# Fitting a nanobody to a four helix bundle

A helix spends most of its backbone hydrogen bonds on itself, so a binder has to recognize it largely through side chains. Covering nonpolar atoms is favorable, stripping water from charges is costly, and the shapes must fit. Here a nanobody faces that problem against a bacterial four helix bundle protein.

Target sequence: MKHAFDYEKLDCYRLAVSVNRWFSRAGFPRGRSHLRDQGLRASDSVVCNIAEGCSKKGTVVGKSNLLTALGSAGECCAVLDCVSLSGSVEQQEKLRRIGAMLFKMSN

Starting nanobody: QVQLQESGGGLVQAGGSLRLSCAASGNIRSLNAMGWYRQAPGKEREFVAAIVFKTFIIYADSVKGRFTISRDNAKNTVYLQMNSLKPEDTAVYYCASMRHGYWGQGTQVTVSS

Co-folded model of the target and the binder:
């Protein structure tokens, strides 16, 4: 019911915000600012779609939001595959945790 | 319209293996996120695994280390290799396009103890 999902939503939401803040402060190599921008936009999408999907839980639209958040989490991981940054492996692990929580919520 | 067709289900003893396939056809140019769900009788459908593009792979905790999802983009096919099967894995397995909400018809997997 909503109380169980509220707790899990809070965990995945907090992780998503953490990843988002990491992207906004990450020192991408010179000439790769387009990848930083792409990753940051994707991480914004993760955060916003989790919030909207959870507020519409149990609906087709809410499920679509959570699936969009999942795709955006994958995009964040793909951006980090393109660069060698301190801390990027940790963010990818967080994104996979977010993904697992999203799948539990989206069924 | 996209059509998803699962295959490869069957009856297997605990500890055994099965490989599921999900073939996509129709208007499929943008199927970026594909996954597997399963539903046991009387239970809610639950997520099993997903692959987004080639690099983002996610597993449910209950299947990590035992199941492997993979994708052949040339064949528009997603695979689920299921090893070390347990009776708890018994369910109808559905392939899904996560981005657009398309679902297959399902394939039965039964794991006997």
């Amino acid at each position: 019911m909503k109380h169980a999902f509220d707790y899990e939503k809070l965990d995945c939401y907090r992780l998503a915000v953490s990843v988002n803040r990491w992207f906004s402060r990450a020192g991408f190599p010179r000439g790769r600012s387009h990848l930083r921008d792409q990753g940051l936009r994707a991480s914004d999408s993760v955060v916003c779609n989790i919030a909207e999907g959870c507020s519409k839980k149990g609906t087709v639209v809410g499920k679509s939001n959570l699936l969009t958040a999942l795709g955006s989490a994958g995009e964040c991981c793909a951006v980090l595959d393109c660069v060698s940054l301190s801390g990027s492996v940790e963010q990818q692990e967080k994104l996979r945790r977010i993904g697992a929580m999203l799948f539990k919520m989206s069924n | 319209q996209v059509q998803l067709q699962e295959s490869g289900g069957g009856l297997v003893q605990a500890g055994g293996s099965l490989r599921l396939s999900c073939a996509a056809s129709g208007n499929i140019r943008s199927l970026n996120a594909m996954g597997w769900y399963r539903q046991a009788p009387g239970k809610e459908r639950e997520f099993v695994a997903a692959i987004v593009f080639k690099t983002f792979i996610i597993y449910a905790d209950s299947v990590k280390g035992r199941f492997t999802i993979s994708r052949d983009n040339a064949k528009n096919t997603v695979y689920l290799q299921m090893n070390s099967l347990k009776p708890e894995d018994t369910a109808v397995y559905y392939c899904a396009s996560m981005r657009h909400g398309y679902w297959g018809q399902g394939t039965q997997v039964t794991v006997s103890s």

All structures and binding outcomes here are computed predictions, not laboratory measurements. Residues are numbered sequentially along each chain, without an antibody numbering scheme. Each variant is compared with the parent, the best design so far.

## The CDR2 loop

The starting nanobody has no reliably modelled position on the target. Does V52W+T55H+Y59F, in its second binding loop, CDR2, weaken or strengthen predicted binding?

Prediction: It weakens it.

These swaps add bulky rings at binder positions 52 and 55 and remove a hydroxyl at 59. Neither design docks convincingly, so contacts cannot explain the decline, and the parent stays.

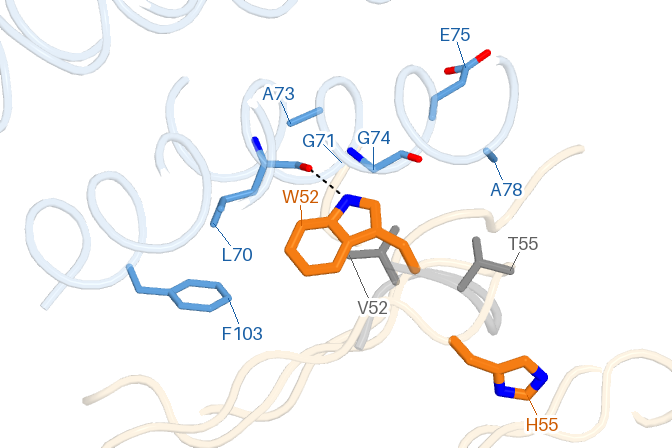
V52W+T55H near target L70, G74 and F103, with old side chains in gray, new ones in orange and target residues in blue. The close-ups each come from a single predicted structure, whose polar contacts are dashed; the text follows the consensus of the predictions, so the two can differ.

Would you expect F56I to make this a better or a worse binder?

Prediction: A worse binder.

Binder position 56 stays hydrophobic but trades a flat ring for a smaller, branched side chain. Shape may matter, though the placement is too uncertain to identify a lost contact. F56 is retained.

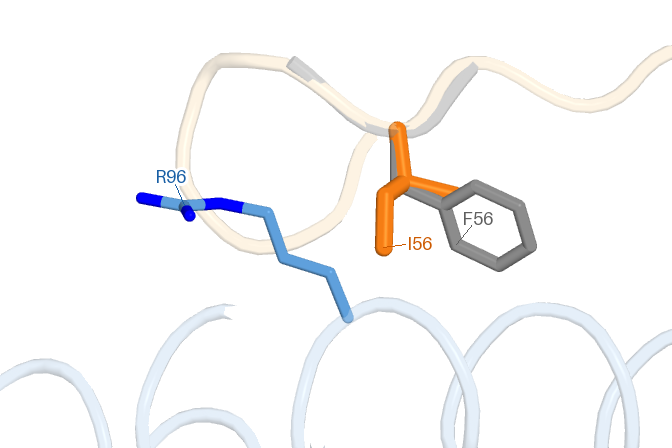
F56I near target R96, with the old binder superimposed on the new pose.

If you tried A50S+V52L+I57P, what outcome would you anticipate?

Prediction: A decline.

Within CDR2, serine adds a hydroxyl, leucine adds length and proline restricts the backbone. There is still no trustworthy complex in which to judge these effects, and the swaps are dropped.

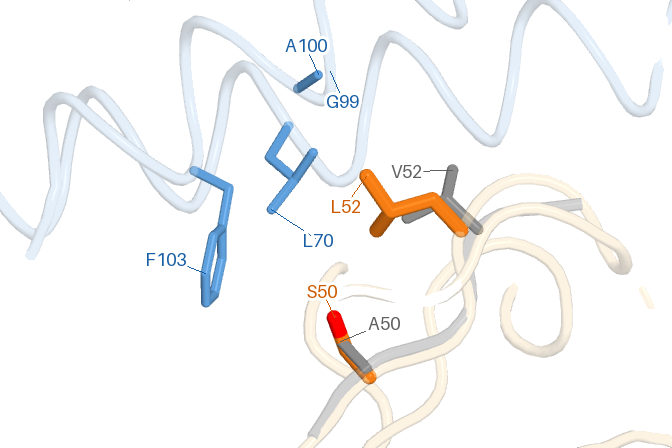
A50S+V52L near target L70, G99, A100 and F103, with the old binder superimposed on the new pose.

Does A50T+V52I+F56D weaken predicted binding?

Prediction: Yes, it does.

Binder positions 50 and 52 grow a little, while the ring at 56 gives way to a negative charge. Aspartate is costly to bury, but without a settled pose that explanation is only a guess. The starting design remains the parent.

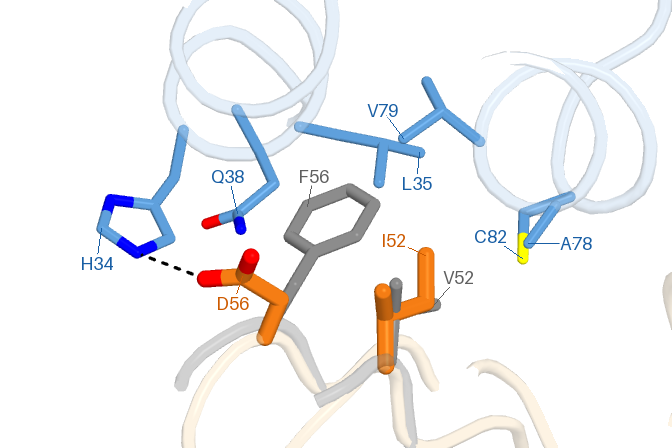
V52I+F56D near target H34, L35, Q38 and A78, with the old binder superimposed on the new pose.

## Across the three binding loops

Does A33I+I58V+M98L, one swap each in CDR1, CDR2 and CDR3, weaken or strengthen predicted binding?

Prediction: It strengthens it.

A well-defined complex now appears. Binder I33 rests against target L67 and F103, and binder V58 covers target G99, A100 and F103. Binder L98 also meets F103, while its backbone hydrogen bonds to target K63.

All three loops thus converge on one target ring, and surrounding it with aliphatic side chains plausibly shields it from water. No swap can be credited alone, and all three pass into the new parent.

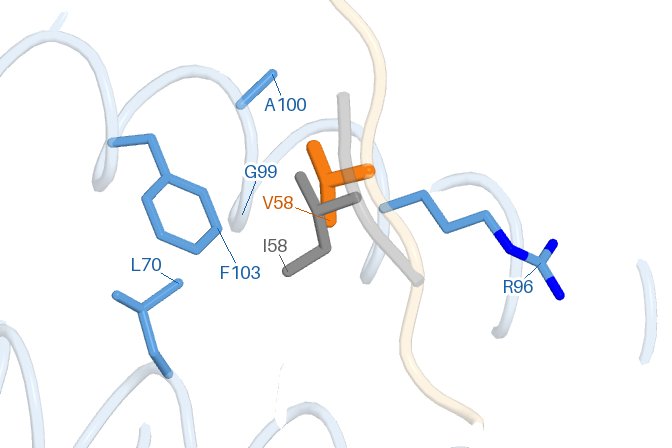
I58V beside target G99, A100 and F103.

Would you expect I33V+V52I+F56D to make a better or a worse binder?

Prediction: A far worse binder.

In the parent, binder I33 and V52 both lean on target F103, while binder F56 nestles among target A73, G74, C77, L95 and R96. The variant loses its defined pose and is discarded. Aspartate probably suits that mostly nonpolar patch poorly, despite the arginine, although the other swaps may contribute.

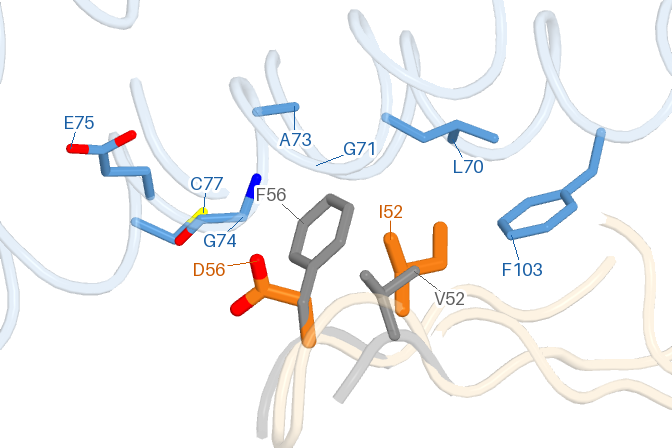
V52I+F56D near target A73, G74, C77 and F103, with the variant overlaid on the parent's pose.

What would you anticipate from F56L alone?

Prediction: A large decline.

The parent's ring spans the patch from target A73 to R96, but with leucine the nanobody can no longer be placed reliably. Hydrophobicity alone is apparently insufficient. Small residues such as target A73 and G74 leave a helix surface open, which may suit a broad, flat ring. F56 stays.

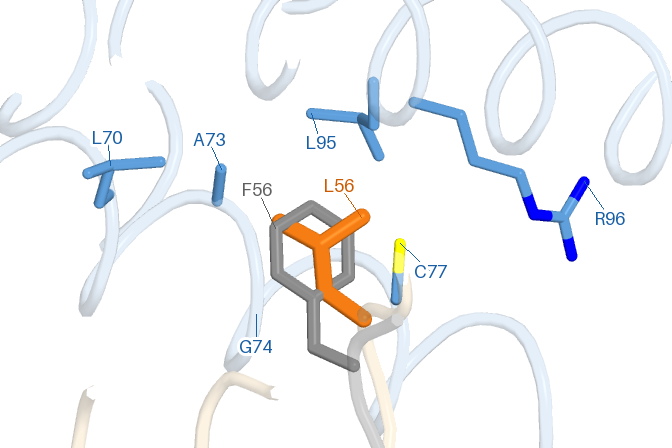
F56L among target A73, G74, C77, L95 and R96.

Does I57L weaken predicted binding?

Prediction: No, it strengthens it.

This CDR2 residue only grazes target R96 before and after, so the contacts do not explain the gain. Moving the side chain's branch away from the backbone might let the loop settle more comfortably. L57 is carried forward.

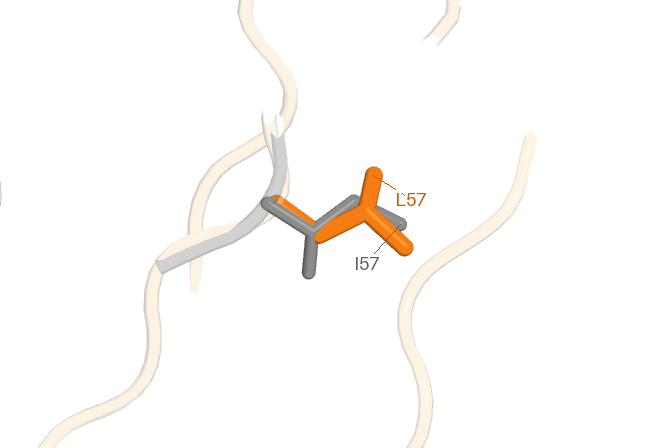
I57L, with no target residue close enough to be drawn.

Does I33G+F56L+L57A weaken or strengthen predicted binding?

Prediction: It weakens it greatly.

Glycine removes the binder side chain that meets target L67 and F103, leucine replaces the ring against the target's G74 patch, and alanine shortens the neighbor grazing R96. No dependable pose remains. F56L was already damaging alone, so the cost of the other swaps is unclear. The parent stands.

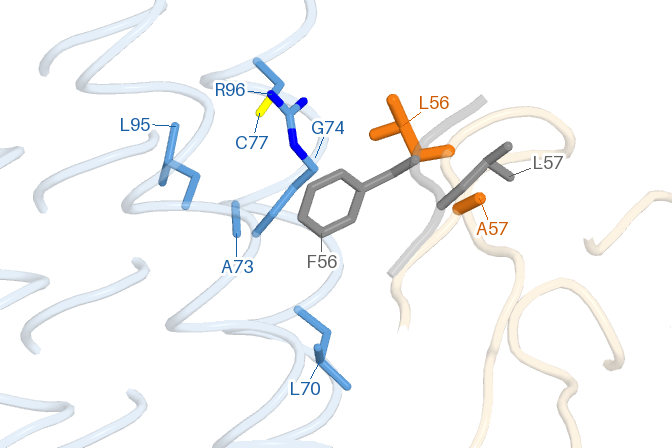
F56L+L57A near target G74, C77, L95 and R96, with the variant overlaid on the parent's pose.

## Around target L67

Would you expect R99D, in CDR3, to make a better or a worse binder?

Prediction: Neither; it stays comparable.

Binder R99 lies against target L67, whereas the shorter aspartate just brushes it. Reversing the charge and reducing that contact have little net effect, suggesting that the arginine is dispensable. The swap is not adopted in this round.

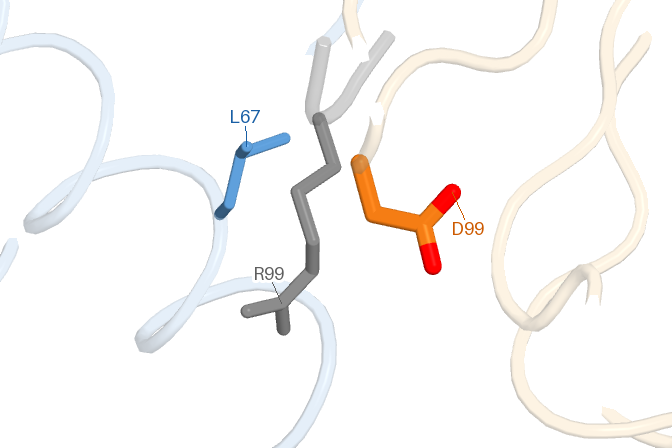
R99D beside target L67.

If you tried N32K+F53G+R99D, what would you anticipate?

Prediction: A large improvement.

Binder position 32 makes no lasting target contact as either asparagine or lysine. Binder F53 skims target G71, a touch that glycine gives up, and D99 again has only a light contact with target L67. Elsewhere, the binder's framework residue F47 gains packing against target K104.

The swapped residues' own contacts do not explain the gain. Perhaps removing a bulky ring or redistributing charge lets the nanobody seat better. R99D alone changed little, which points toward the other swaps or the combination. All three enter the new parent.

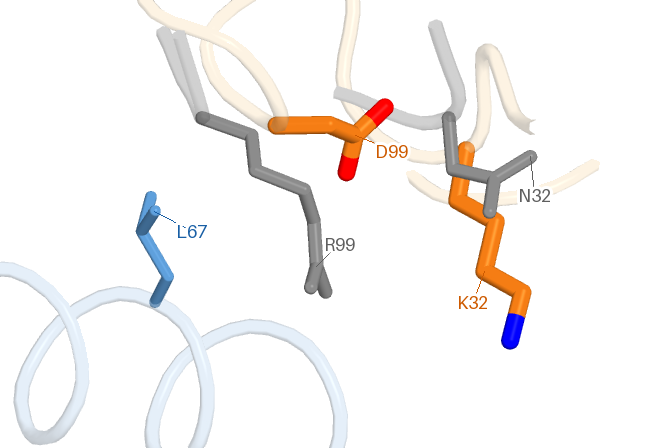
N32K+R99D, shown with target L67.

## The target's G74 and F103 patches and their surroundings

Does V52A+F56Y+G101S weaken predicted binding?

Prediction: Yes, by a lot.

Shortening binder V52 removes its contact with target F103. Binder S101 lacks glycine's faint contact with target K63, and framework F47 loses target K104. Binder Y56 keeps the phenylalanine's neighbors and even adds a hydrogen bond to the backbone of target L95.

A new hydrogen bond need not be a net gain, since its partners give up bonds to water. Lost packing may also outweigh it, but these causes cannot be separated here. The parent is kept.

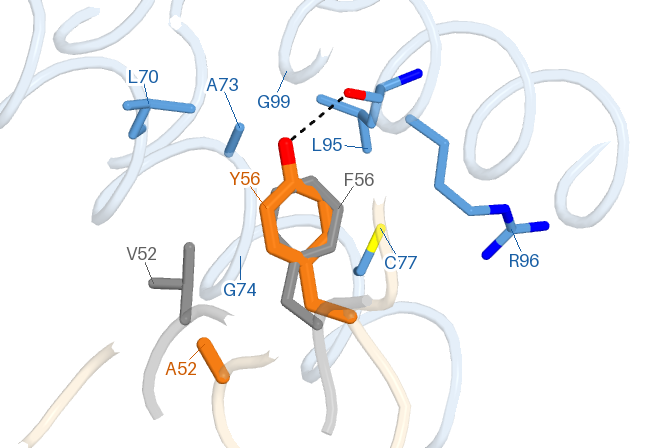
V52A+F56Y near target A73, G74, C77, L95 and R96.

Does F56K weaken or strengthen predicted binding?

Prediction: It weakens it sharply.

The ring's fit against target A73, G74, C77, L95 and R96 gives way to an uncertain placement. Lysine would bring a flexible, positively charged chain into a mostly nonpolar patch beside an arginine. Since uncharged leucine also fares badly, losing the ring may be reason enough. F56 remains.

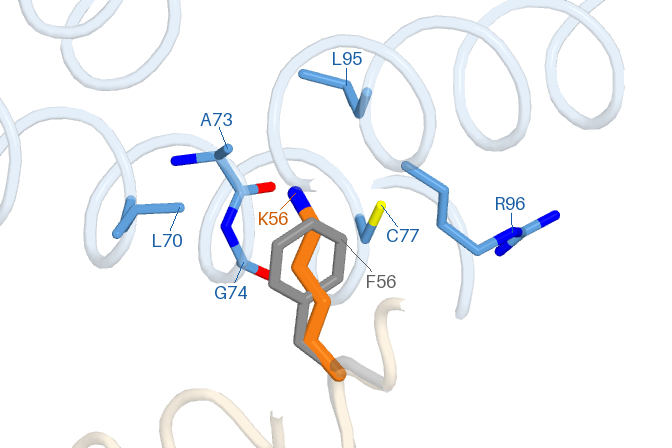
F56K near target G74, C77, L95 and R96, with the variant overlaid on the parent's pose.

Would you expect L57P to make a better or a worse binder?

Prediction: A much worse binder.

Proline grazes target R96 just as leucine does, yet binder V52 loses target F103 and binder F47 loses target K104. Proline restricts backbone angles and lacks an amide hydrogen, so it may distort CDR2 and shift the wider interface. L57 stays.

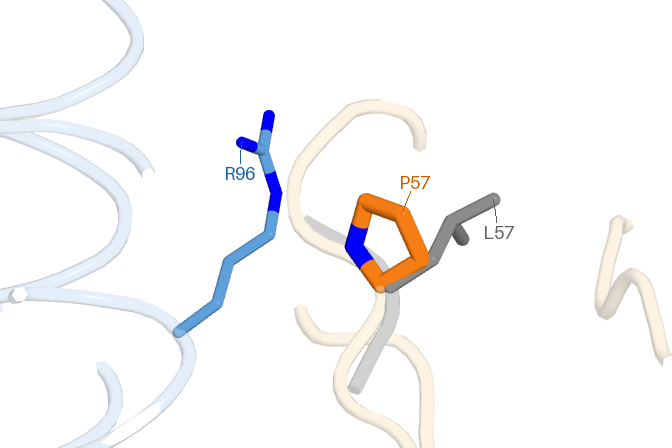
L57P beside target R96.

What outcome would you anticipate from V52L+F56W+L98F?

Prediction: A steep decline.

Each side chain grows. Binder position 52 leaves target F103 and only brushes L70 and G71. Binder W56 retains target A73, G74 and C77 but loses L95 and R96. Binder F98 keeps target F103, adds S106 and hydrogen bonds through its backbone to K63.

Meanwhile, binder I33 loses target L67 and binder F47 loses target K104. The combined bulk seems to disturb a close fit, and none of the swaps is kept.

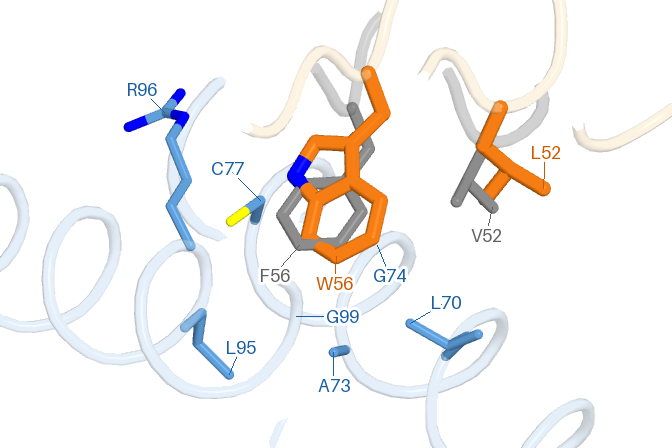
V52L+F56W near target L70, A73, G74, C77 and L95.

Does D99P weaken predicted binding?

Prediction: Yes, it does.

Proline sits more fully against target L67 than aspartate does. However, binder Y37 loses its hydrogen bond to the backbone of target F103, and binder F47 loses target K104. A stiffer CDR3 may gain local packing at the framework's expense, so D99 is retained.

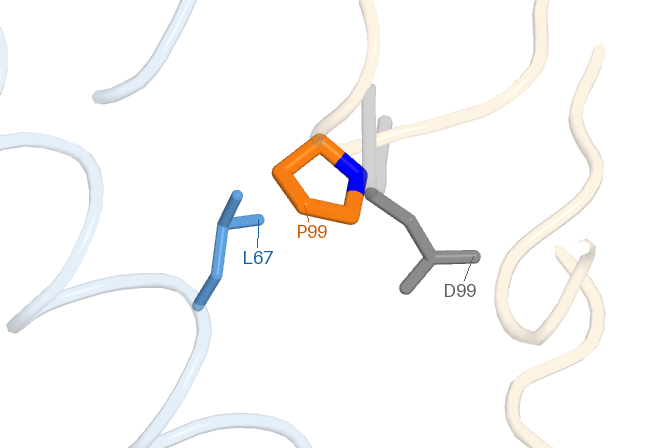
D99P beside target L67.

## The whole interface

The best design combines A33I+I58V+M98L, I57L and N32K+F53G+R99D. It is predicted to bind far better than the start, with a confidently modelled interface.

Final nanobody: QVQLQESGGGLVQAGGSLRLSCAASGNIRSLKIMGWYRQAPGKEREFVAAIVGKTFLVYADSVKGRFTISRDNAKNTVYLQMNSLKPEDTAVYYCASLDHGYWGQGTQVTVSS

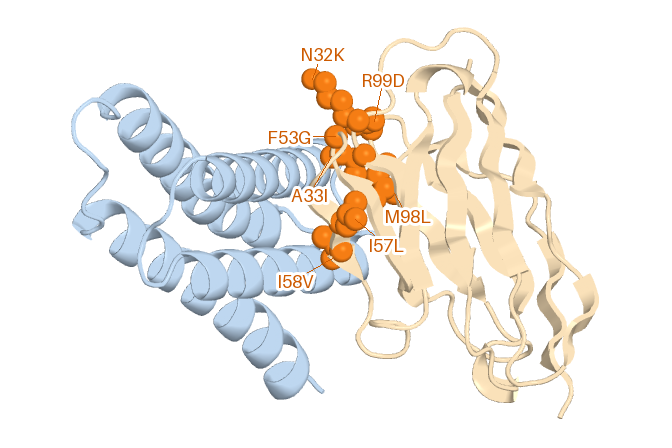
The final complex, with the target in pale blue, the binder in pale orange and side chains that differ from the start as orange spheres.

What does this target want from a binder? The predictions favor a nonpolar cradle for target F103, built from aliphatic side chains at binder I33, A50, V52, V58 and L98 and the ring of F47. They also favor phenylalanine at binder position 56, against target A73, G74, C77, L95 and R96.

The framework completes the modelled interface. Binder F47 reaches target A100 and K104, binder Y37 hydrogen bonds to the backbone of target F103, and binder R45 forms hydrogen bonds with target N107. Around the edges, the predictions favor leucine at binder position 57, and K32, G53 and D99 as a set.

They disfavor aliphatic or charged replacements for binder F56 and proline at 57 or 99. Tyrosine or tryptophan at 56, and resized side chains at 52, also fare poorly, though they appear only alongside other swaps. Overall, the predictions favor keeping both hydrophobic patches and the framework seated over adding a local contact that unsettles them.